Scientist: The target is acyl carrier protein, with this sequence: MVFEKVKEIIVDQLGVDEEEITLETTFEDLGVDSLDLFQIVIEIEESFNIKIENAEDIKSVKDAVEFIEAQK

The starting binder is a nanobody, numbered sequentially along its chain: QLQLVESGGGLVQAGGSMRLSCAASGTLDIWWMGWHRQAPGKQRELVAKISSKYTVYDDSVKGRFTISRDNTKNTVYLQMNSLKVEDTAVYYCAATTEYDDDFQYWGQGTQVTVSS

Backbone model:
């Protein structure tokens, strides 16, 4: 559930195929620059009603999912 | 296959301490492990969970309970201090191997009874 929502956000922001995105996918693999990452972080914060204070620690889809699940 | 075996429950006086253990057997990669509890007449609720990076506690147990994990033994622990009568419940170890926190694997449960 969290993974599917995060995947949707990435697809919407980057225009990539959803089949390309797994938990092991990194934002570096996707060619994400800092503006793209910033916007993805904002969409995650809004979608899950959370605050991400250390976005630098979120390097992969797995990192994002694990952080979101830790917020309840 | 993943099997979870709890130990450590029982009777304890209010203000006391108790440590629950949960051993996982199997070869599956575990995403979250944790403890839920169910008091009579109530819904099962999360107590604490742990992943490779995070620990999460229900507000009612913060500062009193500590979850920890020993990866070399594939075991998770719940140290329960300053126990209250309202902590009385069946405590269930739980785990998931999927990429969300919907727990798929459950232990049999162990009764914790806190008397005043």
């Amino acid at each position: 559930m969290v993974f599917e929502k995060v995947k949707e956000i990435i697809v919407d922001q980057l225009g990539v195929d959803e089949e390309e995105i797994t938990l092991e996918t990194t934002f570096e693999d996707l060619g994400v620059d800092s503006l793209d990452l910033f916007q993805i972080v904002i969409e995650i914060e809004e979608s899950f009603n959370i605050k991400i204070e250390n976005a630098e620690d979120i390097k992969s889809v797995k990192d994002a999912v694990e952080f979101i699940e830790a917020q309840k | 296959q993943l099997q979870l075996v709890e130990s450590g429950g029982g009777l304890v006086q209010a203000g006391g301490s108790m440590r629950l253990s949960c051993a996982a057997s199997g070869t599956l990669d575990i995403w979250w492990m944790g403890w839920h509890r169910q008091a009579p007449g109530k819904q099962r609720e999360l107590v604490a969970k742990i992943s490779s990076k995070y620990t999460v506690y229900d507000d009612s147990v913060k500062g009193r309970f500590t979850i920890s994990r020993d990866n070399t033994k594939n075991t998770v622990y719940l140290q329960m201090n300053s126990l209250k009568v309202e902590d009385t419940a069946v405590y269930y170890c739980a785990a998931t191997t999927e990429y969300d926190d919907d727990f798929q694997y459950w232990g049999q449960g162990t009764q914790v009874t806190v008397s005043s």

Colleague: All structures and outcomes here are model predictions, not experimental findings.

Scientist: The first step is T97S in the binder's CDR3. What does it do?

Colleague: Thr97 has no lasting contact with the target, and predicted affinity is essentially unchanged. Ser97 makes none either. Elsewhere, binder Trp31 and Glu98 come to rest against target Leu23, while Glu98 also nears the like charge of target Glu24, so gain and cost may cancel. The mutation is not kept.

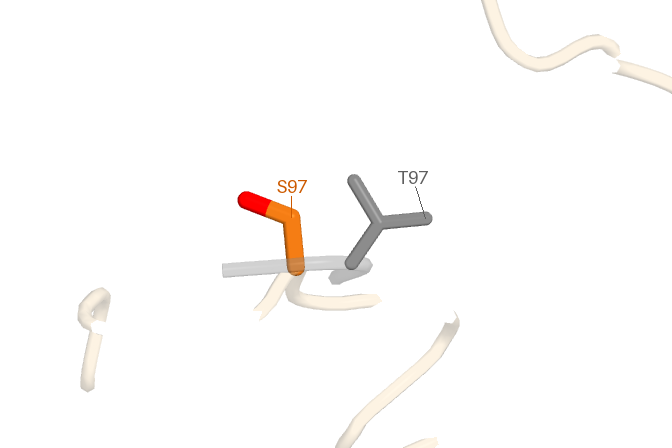
T97S is shown with no target residue near enough to draw; close-ups color the old side chain gray, the new one orange and target residues blue. These views use one predicted model apiece and draw its polar contacts as dashes; the text counts only contacts that most of the models share.

Scientist: What about W32L+D58L+D100N?

Colleague: Trp32 in CDR1 hydrogen-bonds to target Glu69 and lies against it and Ala70. Binder Asp100 in CDR3 reaches the same glutamate through a backbone hydrogen bond, while Asp58 in CDR2 has no steady partner. The variant is far inferior by the score, with no reliable binding pose. Losing the indole's broad surface and hydrogen bond is a plausible cause, though the mutations are not separated.

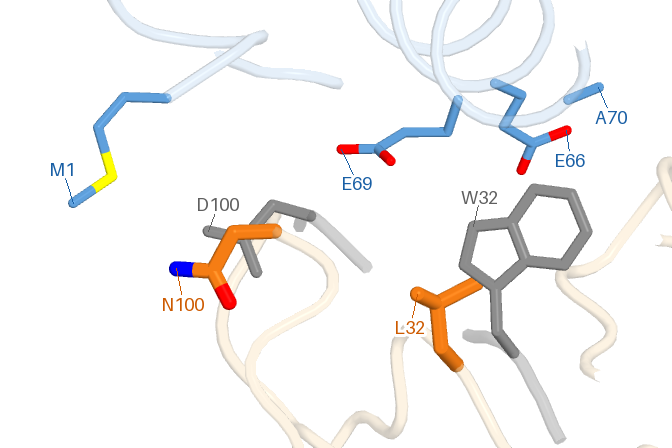
W32L and D100N are shown with target Met1, Glu66, Glu69 and Ala70.

Scientist: How does Y54L+D100T fare?

Colleague: Tyr54 in CDR2 covers Glu66, Phe67 and Ala70 on a target helix, and binder Asp100 has its backbone bond to target Glu69. The modelled interaction gets much weaker, and the binder's placement becomes uncertain. Leucine may be a poor substitute for a flat ring along that helix, although the threonine could also contribute.

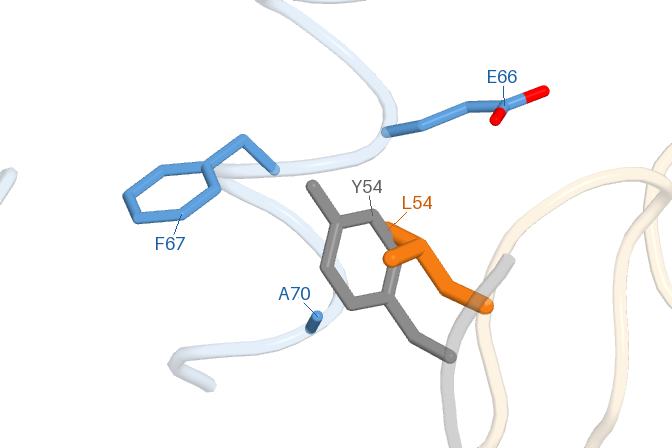
Y54L is shown beside target Glu66, Phe67 and Ala70.

Scientist: And I30D+K53S?

Colleague: Ile30 in CDR1 makes no persistent contact. Lys53 in CDR2 forms a salt bridge with target Asp63, leans on target Glu66 and bonds to it through the binder's backbone. Predicted affinity is lower. No dependable pose emerges, so the contacts cannot say whether the added acid or the lost lysine matters more.

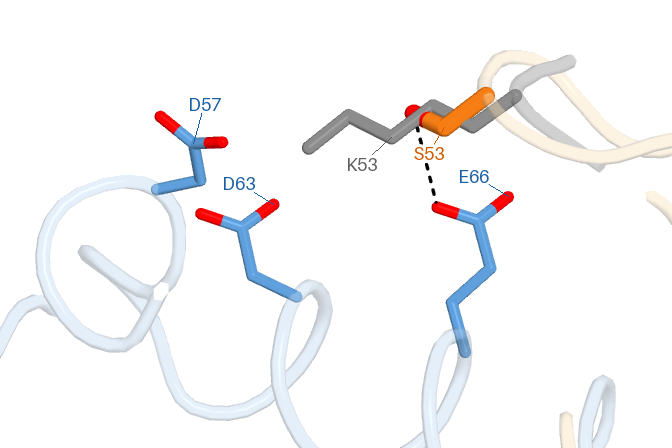
K53S appears with target Asp57, Asp63 and Glu66.

Scientist: What does I30D do alone?

Colleague: It replaces only that unengaged isoleucine, and it is computed to be unfavorable, again without a trustworthy pose. The aspartate is therefore enough to hurt in this sequence, and the previous step says little about K53S. Perhaps extra negative charge is costly near an acidic surface unless it is well placed. The starting sequence remains the best design so far.

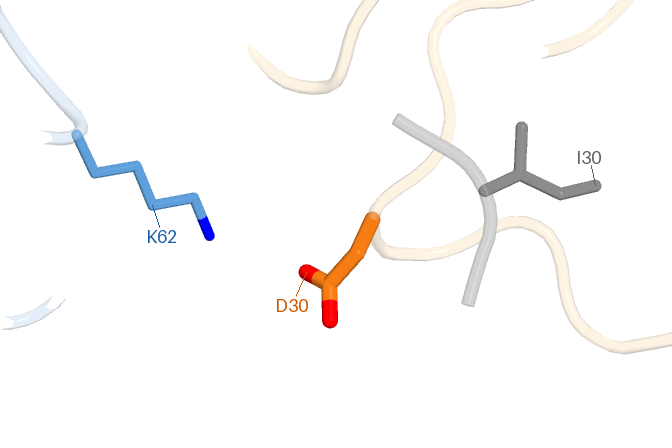
I30D is shown near target Lys62, with the variant laid onto the earlier design's pose.

Scientist: What happens with S51T+Y54K+Y99F?

Colleague: Ser51 in CDR2 sits against target Glu66 and hydrogen-bonds to it. Binder Tyr54 covers the helix, and Tyr99 in CDR3 touches target Leu23. The modelled interface deteriorates sharply, leaving no clear arrangement. Lysine might seem suited to an acidic target, but its charge probably cannot replace the ring's packing. The other mutations may share the blame.

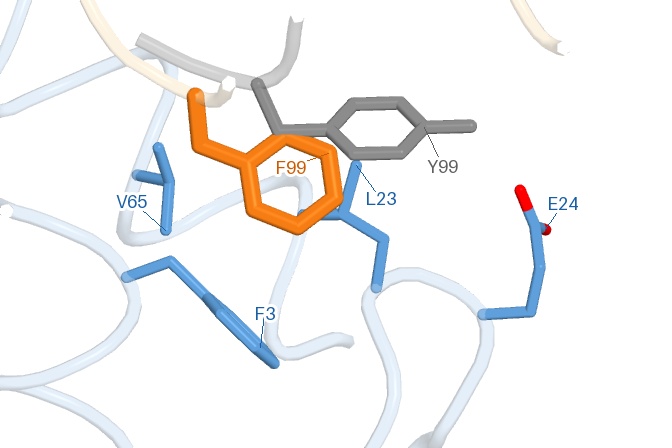
Y99F is shown among target Phe3, Leu23, Glu24 and Val65.

Scientist: And with W31L+S52F+Y54R?

Colleague: Trp31 in CDR1 rests on target Lys62 and Glu66 and hydrogen-bonds to Glu69. Ser52 in CDR2 holds target Glu66 by backbone and side chain, and binder Tyr54 lies over that glutamate too. Predicted affinity is much lower, and the pose is unresolved. Removing two contacting rings and a bonding hydroxyl likely strips away too much of the grip on the helix.

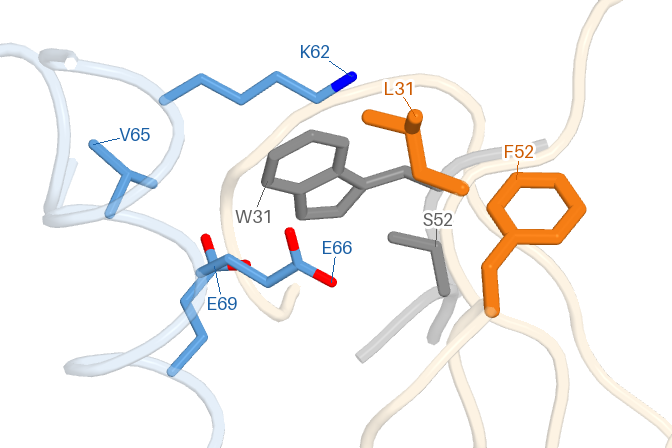
W31L and S52F are laid onto the earlier design's pose, beside target Lys62, Val65, Glu66 and Glu69.

Scientist: What comes of I30D+E98L+D102E?

Colleague: Neither Ile30 nor the CDR3 residues Glu98 and Asp102 steadily touch the target. The modelled interface improves, and this becomes the best design so far. Binder Leu98 now nestles against target Leu23, Lys62 and Glu66. Binder Asp30 touches target Leu23 and forms a salt bridge with Lys62, despite the like charge of nearby Glu24. Binder Glu102 stays unengaged, Trp31 loses its contacts, and Asp101 gains packing with target Met1 and a hydrogen bond to the backbone of target Val2.

Since I30D alone is unfavorable, context matters. Swapping an acid for leucine at 98 may supply a hydrophobic anchor that lets the aspartate settle, but this step does not isolate that effect.

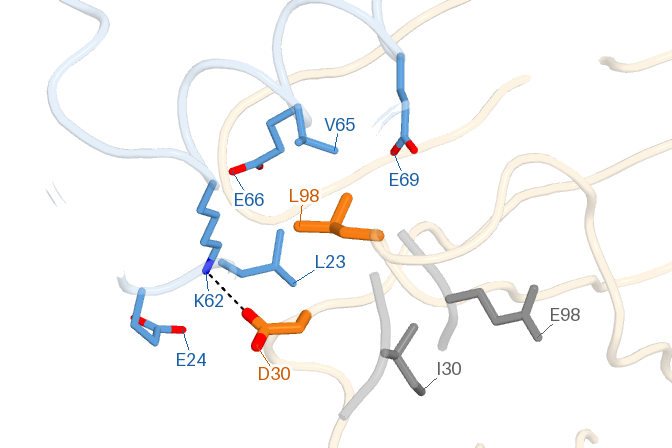
E98L and I30D are shown with target Leu23, Glu24, Lys62, Val65, Glu66 and Glu69, with the old binder laid onto the new pose.

Scientist: From that design, what does D30R do?

Colleague: It reverses the charge of binder Asp30, which touches target Leu23 and pairs with Lys62 near Glu24. The modelled interaction gets weaker. Arg30 forms a salt bridge with target Glu24, and binder Ser52 gains a hydrogen bond to target Lys62, but position 30 gives up its former packing and pairing. Those seem worth more than turning a repulsion into an attraction.

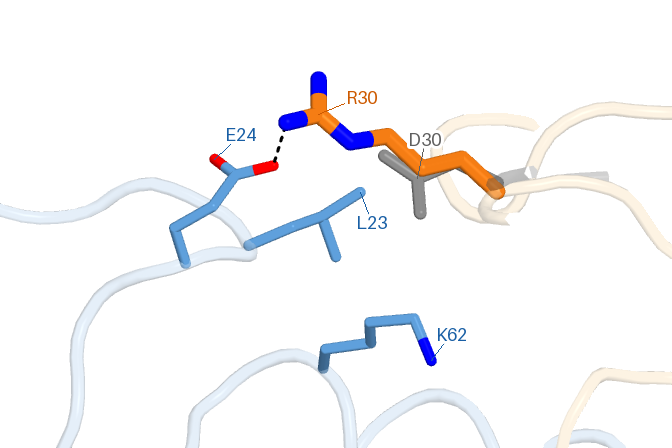
D30R is shown with target Leu23, Glu24 and Lys62.

Scientist: How about D30K+S52R+L98M?

Colleague: Binder Asp30 pairs with target Lys62, Ser52 bonds to target Glu66, and Leu98 contacts both of those and target Leu23. The combination is inferior by the score. Lys30 only grazes target Glu24 and Lys62, while Met98 keeps the leucine's partners. Arg52 makes salt bridges with target Asp63 and Glu66 but sits close to the positive Lys62. As with D30R, new salt bridges apparently fail to repay the aspartate's loss.

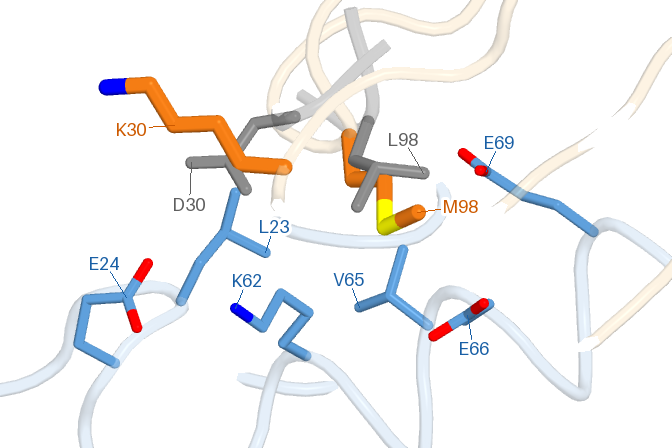
L98M and D30K appear with target Leu23, Glu24, Lys62, Val65, Glu66 and Glu69.

Scientist: What is the result of Y54T+D100K?

Colleague: Binder Tyr54 still spans target Glu66, Phe67 and Ala70, whereas Asp100 now just brushes target Glu69. The pair is computed to be strongly unfavorable, with no credible pose. Given the aspartate's marginal contact, the likelier cause is that threonine is too small to cover the tyrosine's patch.

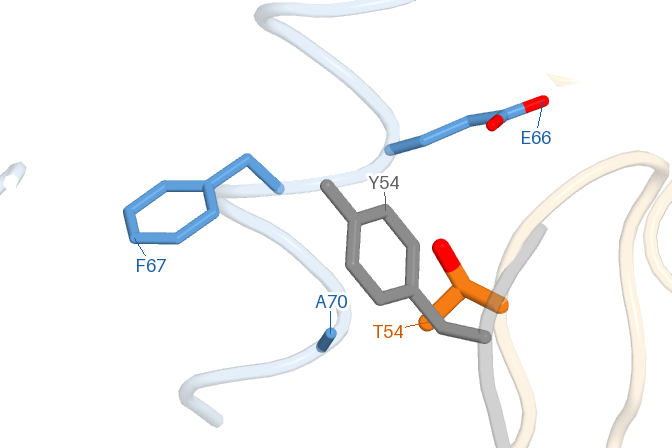
Y54T is shown against target Glu66, Phe67 and Ala70.

Scientist: And D30F+S51K+V56F?

Colleague: Binder Asp30 has its bridge to target Lys62, Ser51 its bond to target Glu66, and Val56 in CDR2 touches target Ala70. Predicted affinity is far lower, and the binder cannot be placed reliably. Every replacement is bulkier, so crowding may compound the loss of polar contacts.

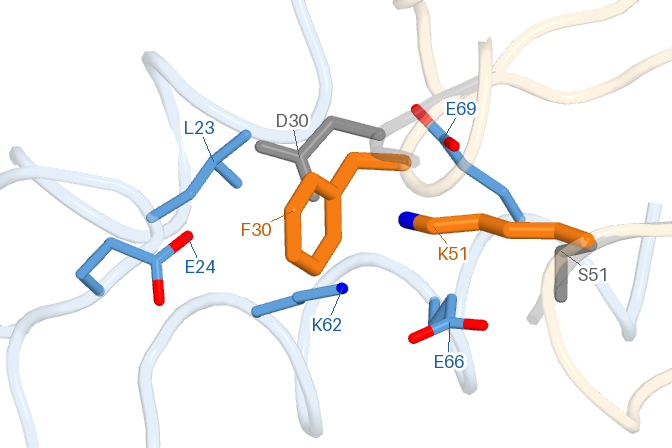
D30F and S51K are laid onto the earlier design's pose, with target Leu23, Glu24, Lys62, Glu66 and Glu69.

Scientist: What does K49R change?

Colleague: Lys49 in CDR2 hydrogen-bonds to the backbone of target Glu69. With arginine the modelled interaction gets stronger, and the mutation joins the best design so far. Arg49 keeps that bond and adds one to the backbone of target Lys72. Its broad guanidinium group probably bridges acceptors that lysine's single amine cannot reach together, at the same net charge.

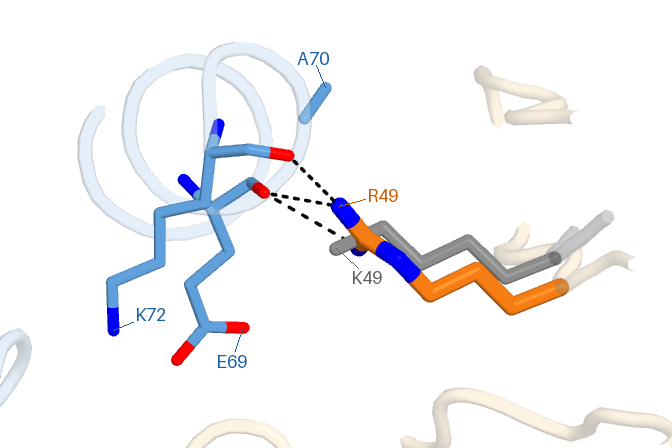
K49R is shown with target Glu69, Ala70 and Lys72.

Scientist: Where does W31Y+K53S+T96V lead?

Colleague: Binder Trp31 now has no regular partner, nor does Thr96 in CDR3. Lys53 still bridges to target Asp63 and contacts Glu66. This variant is superior by the score, so all three mutations carry forward. Ser53 gives up the salt bridge and hydrogen-bonds to target Glu66, while Tyr31 and Val96 make no steady contact. Binder Leu98 also reaches target Val65, and Ser52 loses its backbone bond to target Glu66. The loops may settle more snugly, but no single mutation can take the credit.

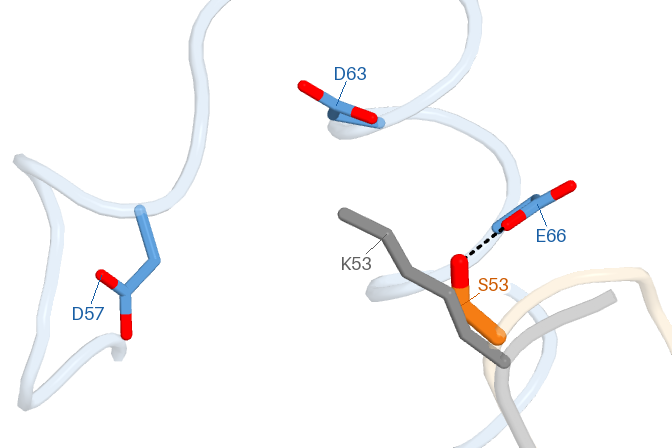
K53S is shown alongside target Asp57, Asp63 and Glu66.

Scientist: What about S53P+D100T+D101R?

Colleague: Binder Ser53 bonds to target Glu66, and Asp100 skims target Met1 and Glu69. Asp101 in CDR3 rests on target Met1 and bonds to the backbone of Met1 and Val2, though it lies near acidic Glu69. The modelled interface deteriorates greatly, with no well-defined pose. Proline has neither a hydroxyl nor a backbone NH to donate, and arginine cannot accept bonds as a carboxylate does, so both polar attachments may fail.

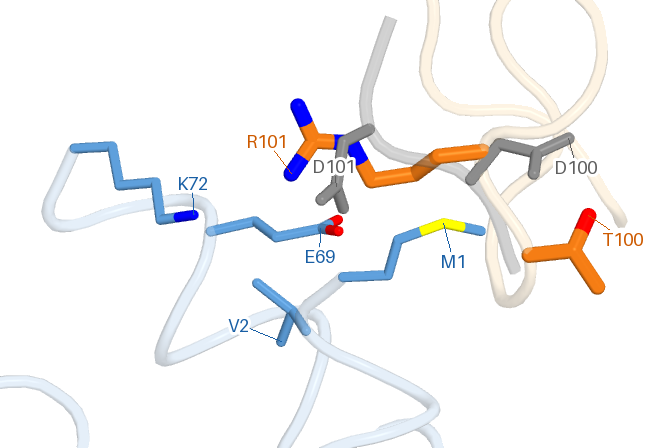
D101R and D100T are laid onto the earlier design's pose, near target Met1, Val2, Glu69 and Lys72.

Scientist: How does W32K+Y54R+L98H compare?

Colleague: Binder Trp32 and Tyr54 together cover target Glu66, Phe67, Glu69 and Ala70, while Leu98 fits against target Leu23, Lys62, Val65 and Glu66. Predicted affinity is much lower, and no pose can be trusted. Three packing residues become charged or polar at once, which suggests that complementary charge cannot stand in for nonpolar contact here.

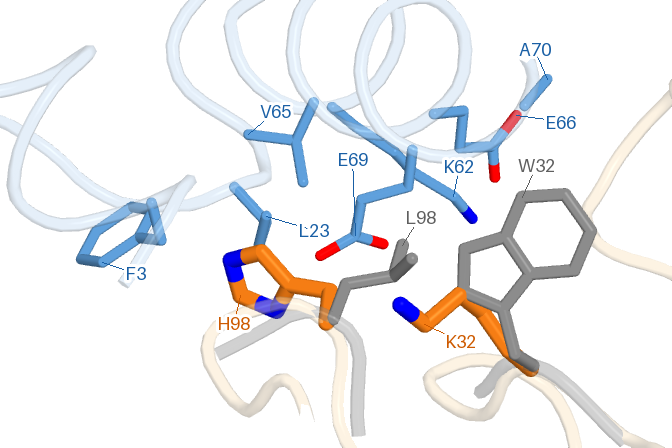
L98H and W32K are laid onto the earlier design's pose, with target Phe3, Leu23, Lys62, Val65, Glu66, Glu69 and Ala70.

Scientist: And T97S+F103W?

Colleague: Thr97 and Phe103, both in CDR3, have no sustained contact with the target. The pair is computed to be favorable and enters the best design so far. Neither new residue gains a contact, so the interface does not explain the result. T97S alone is neutral in the starting sequence, which hints at Trp103 or the combination, perhaps through support of the loop's shape.

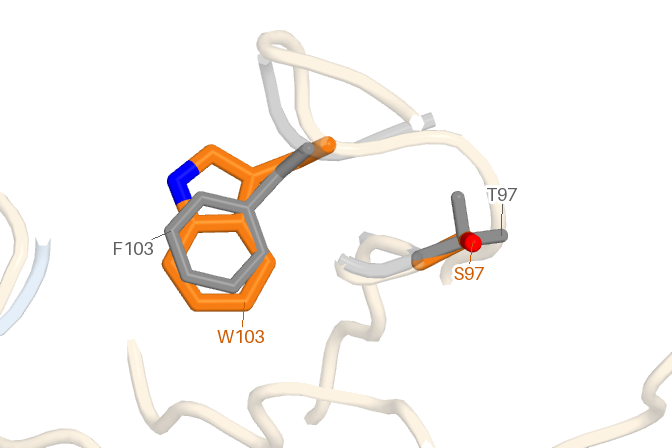
T97S and F103W are shown, with no target residue close enough to draw.

Scientist: What happens with S51T+L98Y+Y99F?

Colleague: Binder Ser51 bonds to target Glu66, and Leu98 sits among target Leu23, Lys62, Val65 and Glu66. Binder Tyr99 now lies against target Phe3 and Leu23 and hydrogen-bonds to the latter's backbone. The variant is far inferior by the score, with an uncertain pose, and is dropped. Tyrosine may be too large at 98, phenylalanine lacks the hydroxyl at 99, and threonine may crowd position 51; any of these could contribute.

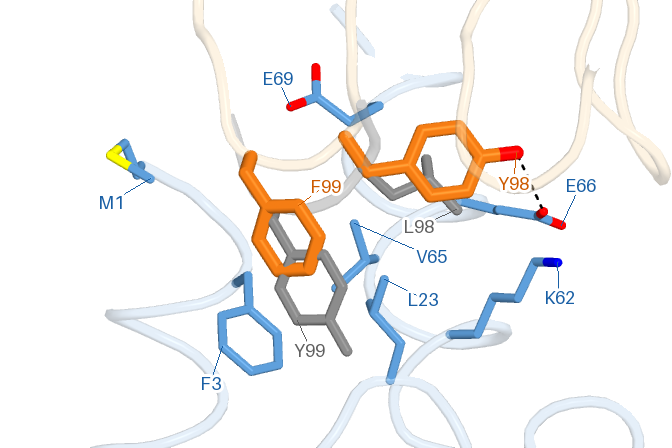
L98Y and Y99F are shown with target Met1, Phe3, Leu23, Lys62, Val65, Glu66 and Glu69.

Scientist: Which design is best overall?

Colleague: The one carrying I30D+W31Y+K49R+K53S+T96V+T97S+E98L+D102E+F103W. It is far superior to the start by the score, and its interface is predicted with confidence. Its sequence is: QLQLVESGGGLVQAGGSMRLSCAASGTLDDYWMGWHRQAPGKQRELVARISSSYTVYDDSVKGRFTISRDNTKNTVYLQMNSLKVEDTAVYYCAAVSLYDDEWQYWGQGTQVTVSS

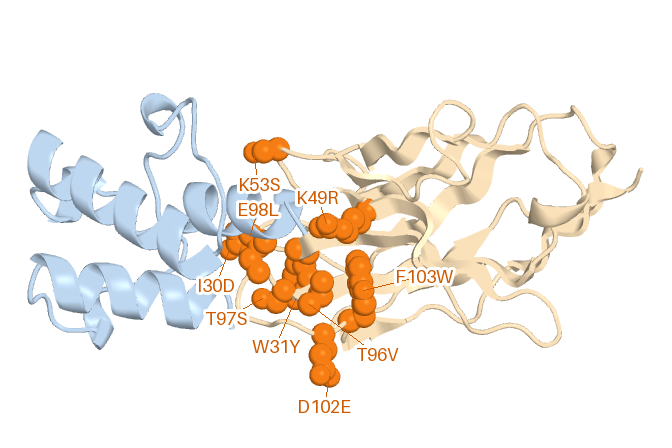
The whole final complex is shown with the target pale blue, the binder pale orange and the side chains that differ from the start as orange spheres.

Scientist: So what does this target want from a binder?

Colleague: The predictions favor nonpolar packing along the helix that carries target Lys62 to Ala70, edged with well-placed hydrogen bonds. Aromatic binder residues Trp32 and Tyr54, helped by compact Val56, cover the end around target Ala70. Binder Leu98 fits between the helix and target Leu23, and Tyr99 extends the patch to target Phe3.

For polar contacts, they favor small serines at binder positions 51 to 53 around target Glu66, and arginine at 49 for the backbone of target Glu69 and Lys72. Binder Asp101 holds the target's N-terminus. Binder Asp30 pairs with target Lys62, but is favored only in designs that also carry Leu98 and Glu102.

They disfavor positive charge at binder position 30, and combinations that replace the rings at 32 or 54, enlarge Ser51, put a ring at 98, or bring proline to 53 with arginine at 101. Most of those warnings come from grouped mutations, so they are less certain for any one position. Although the target is acidic, simply adding positive charge is not predicted to strengthen binding.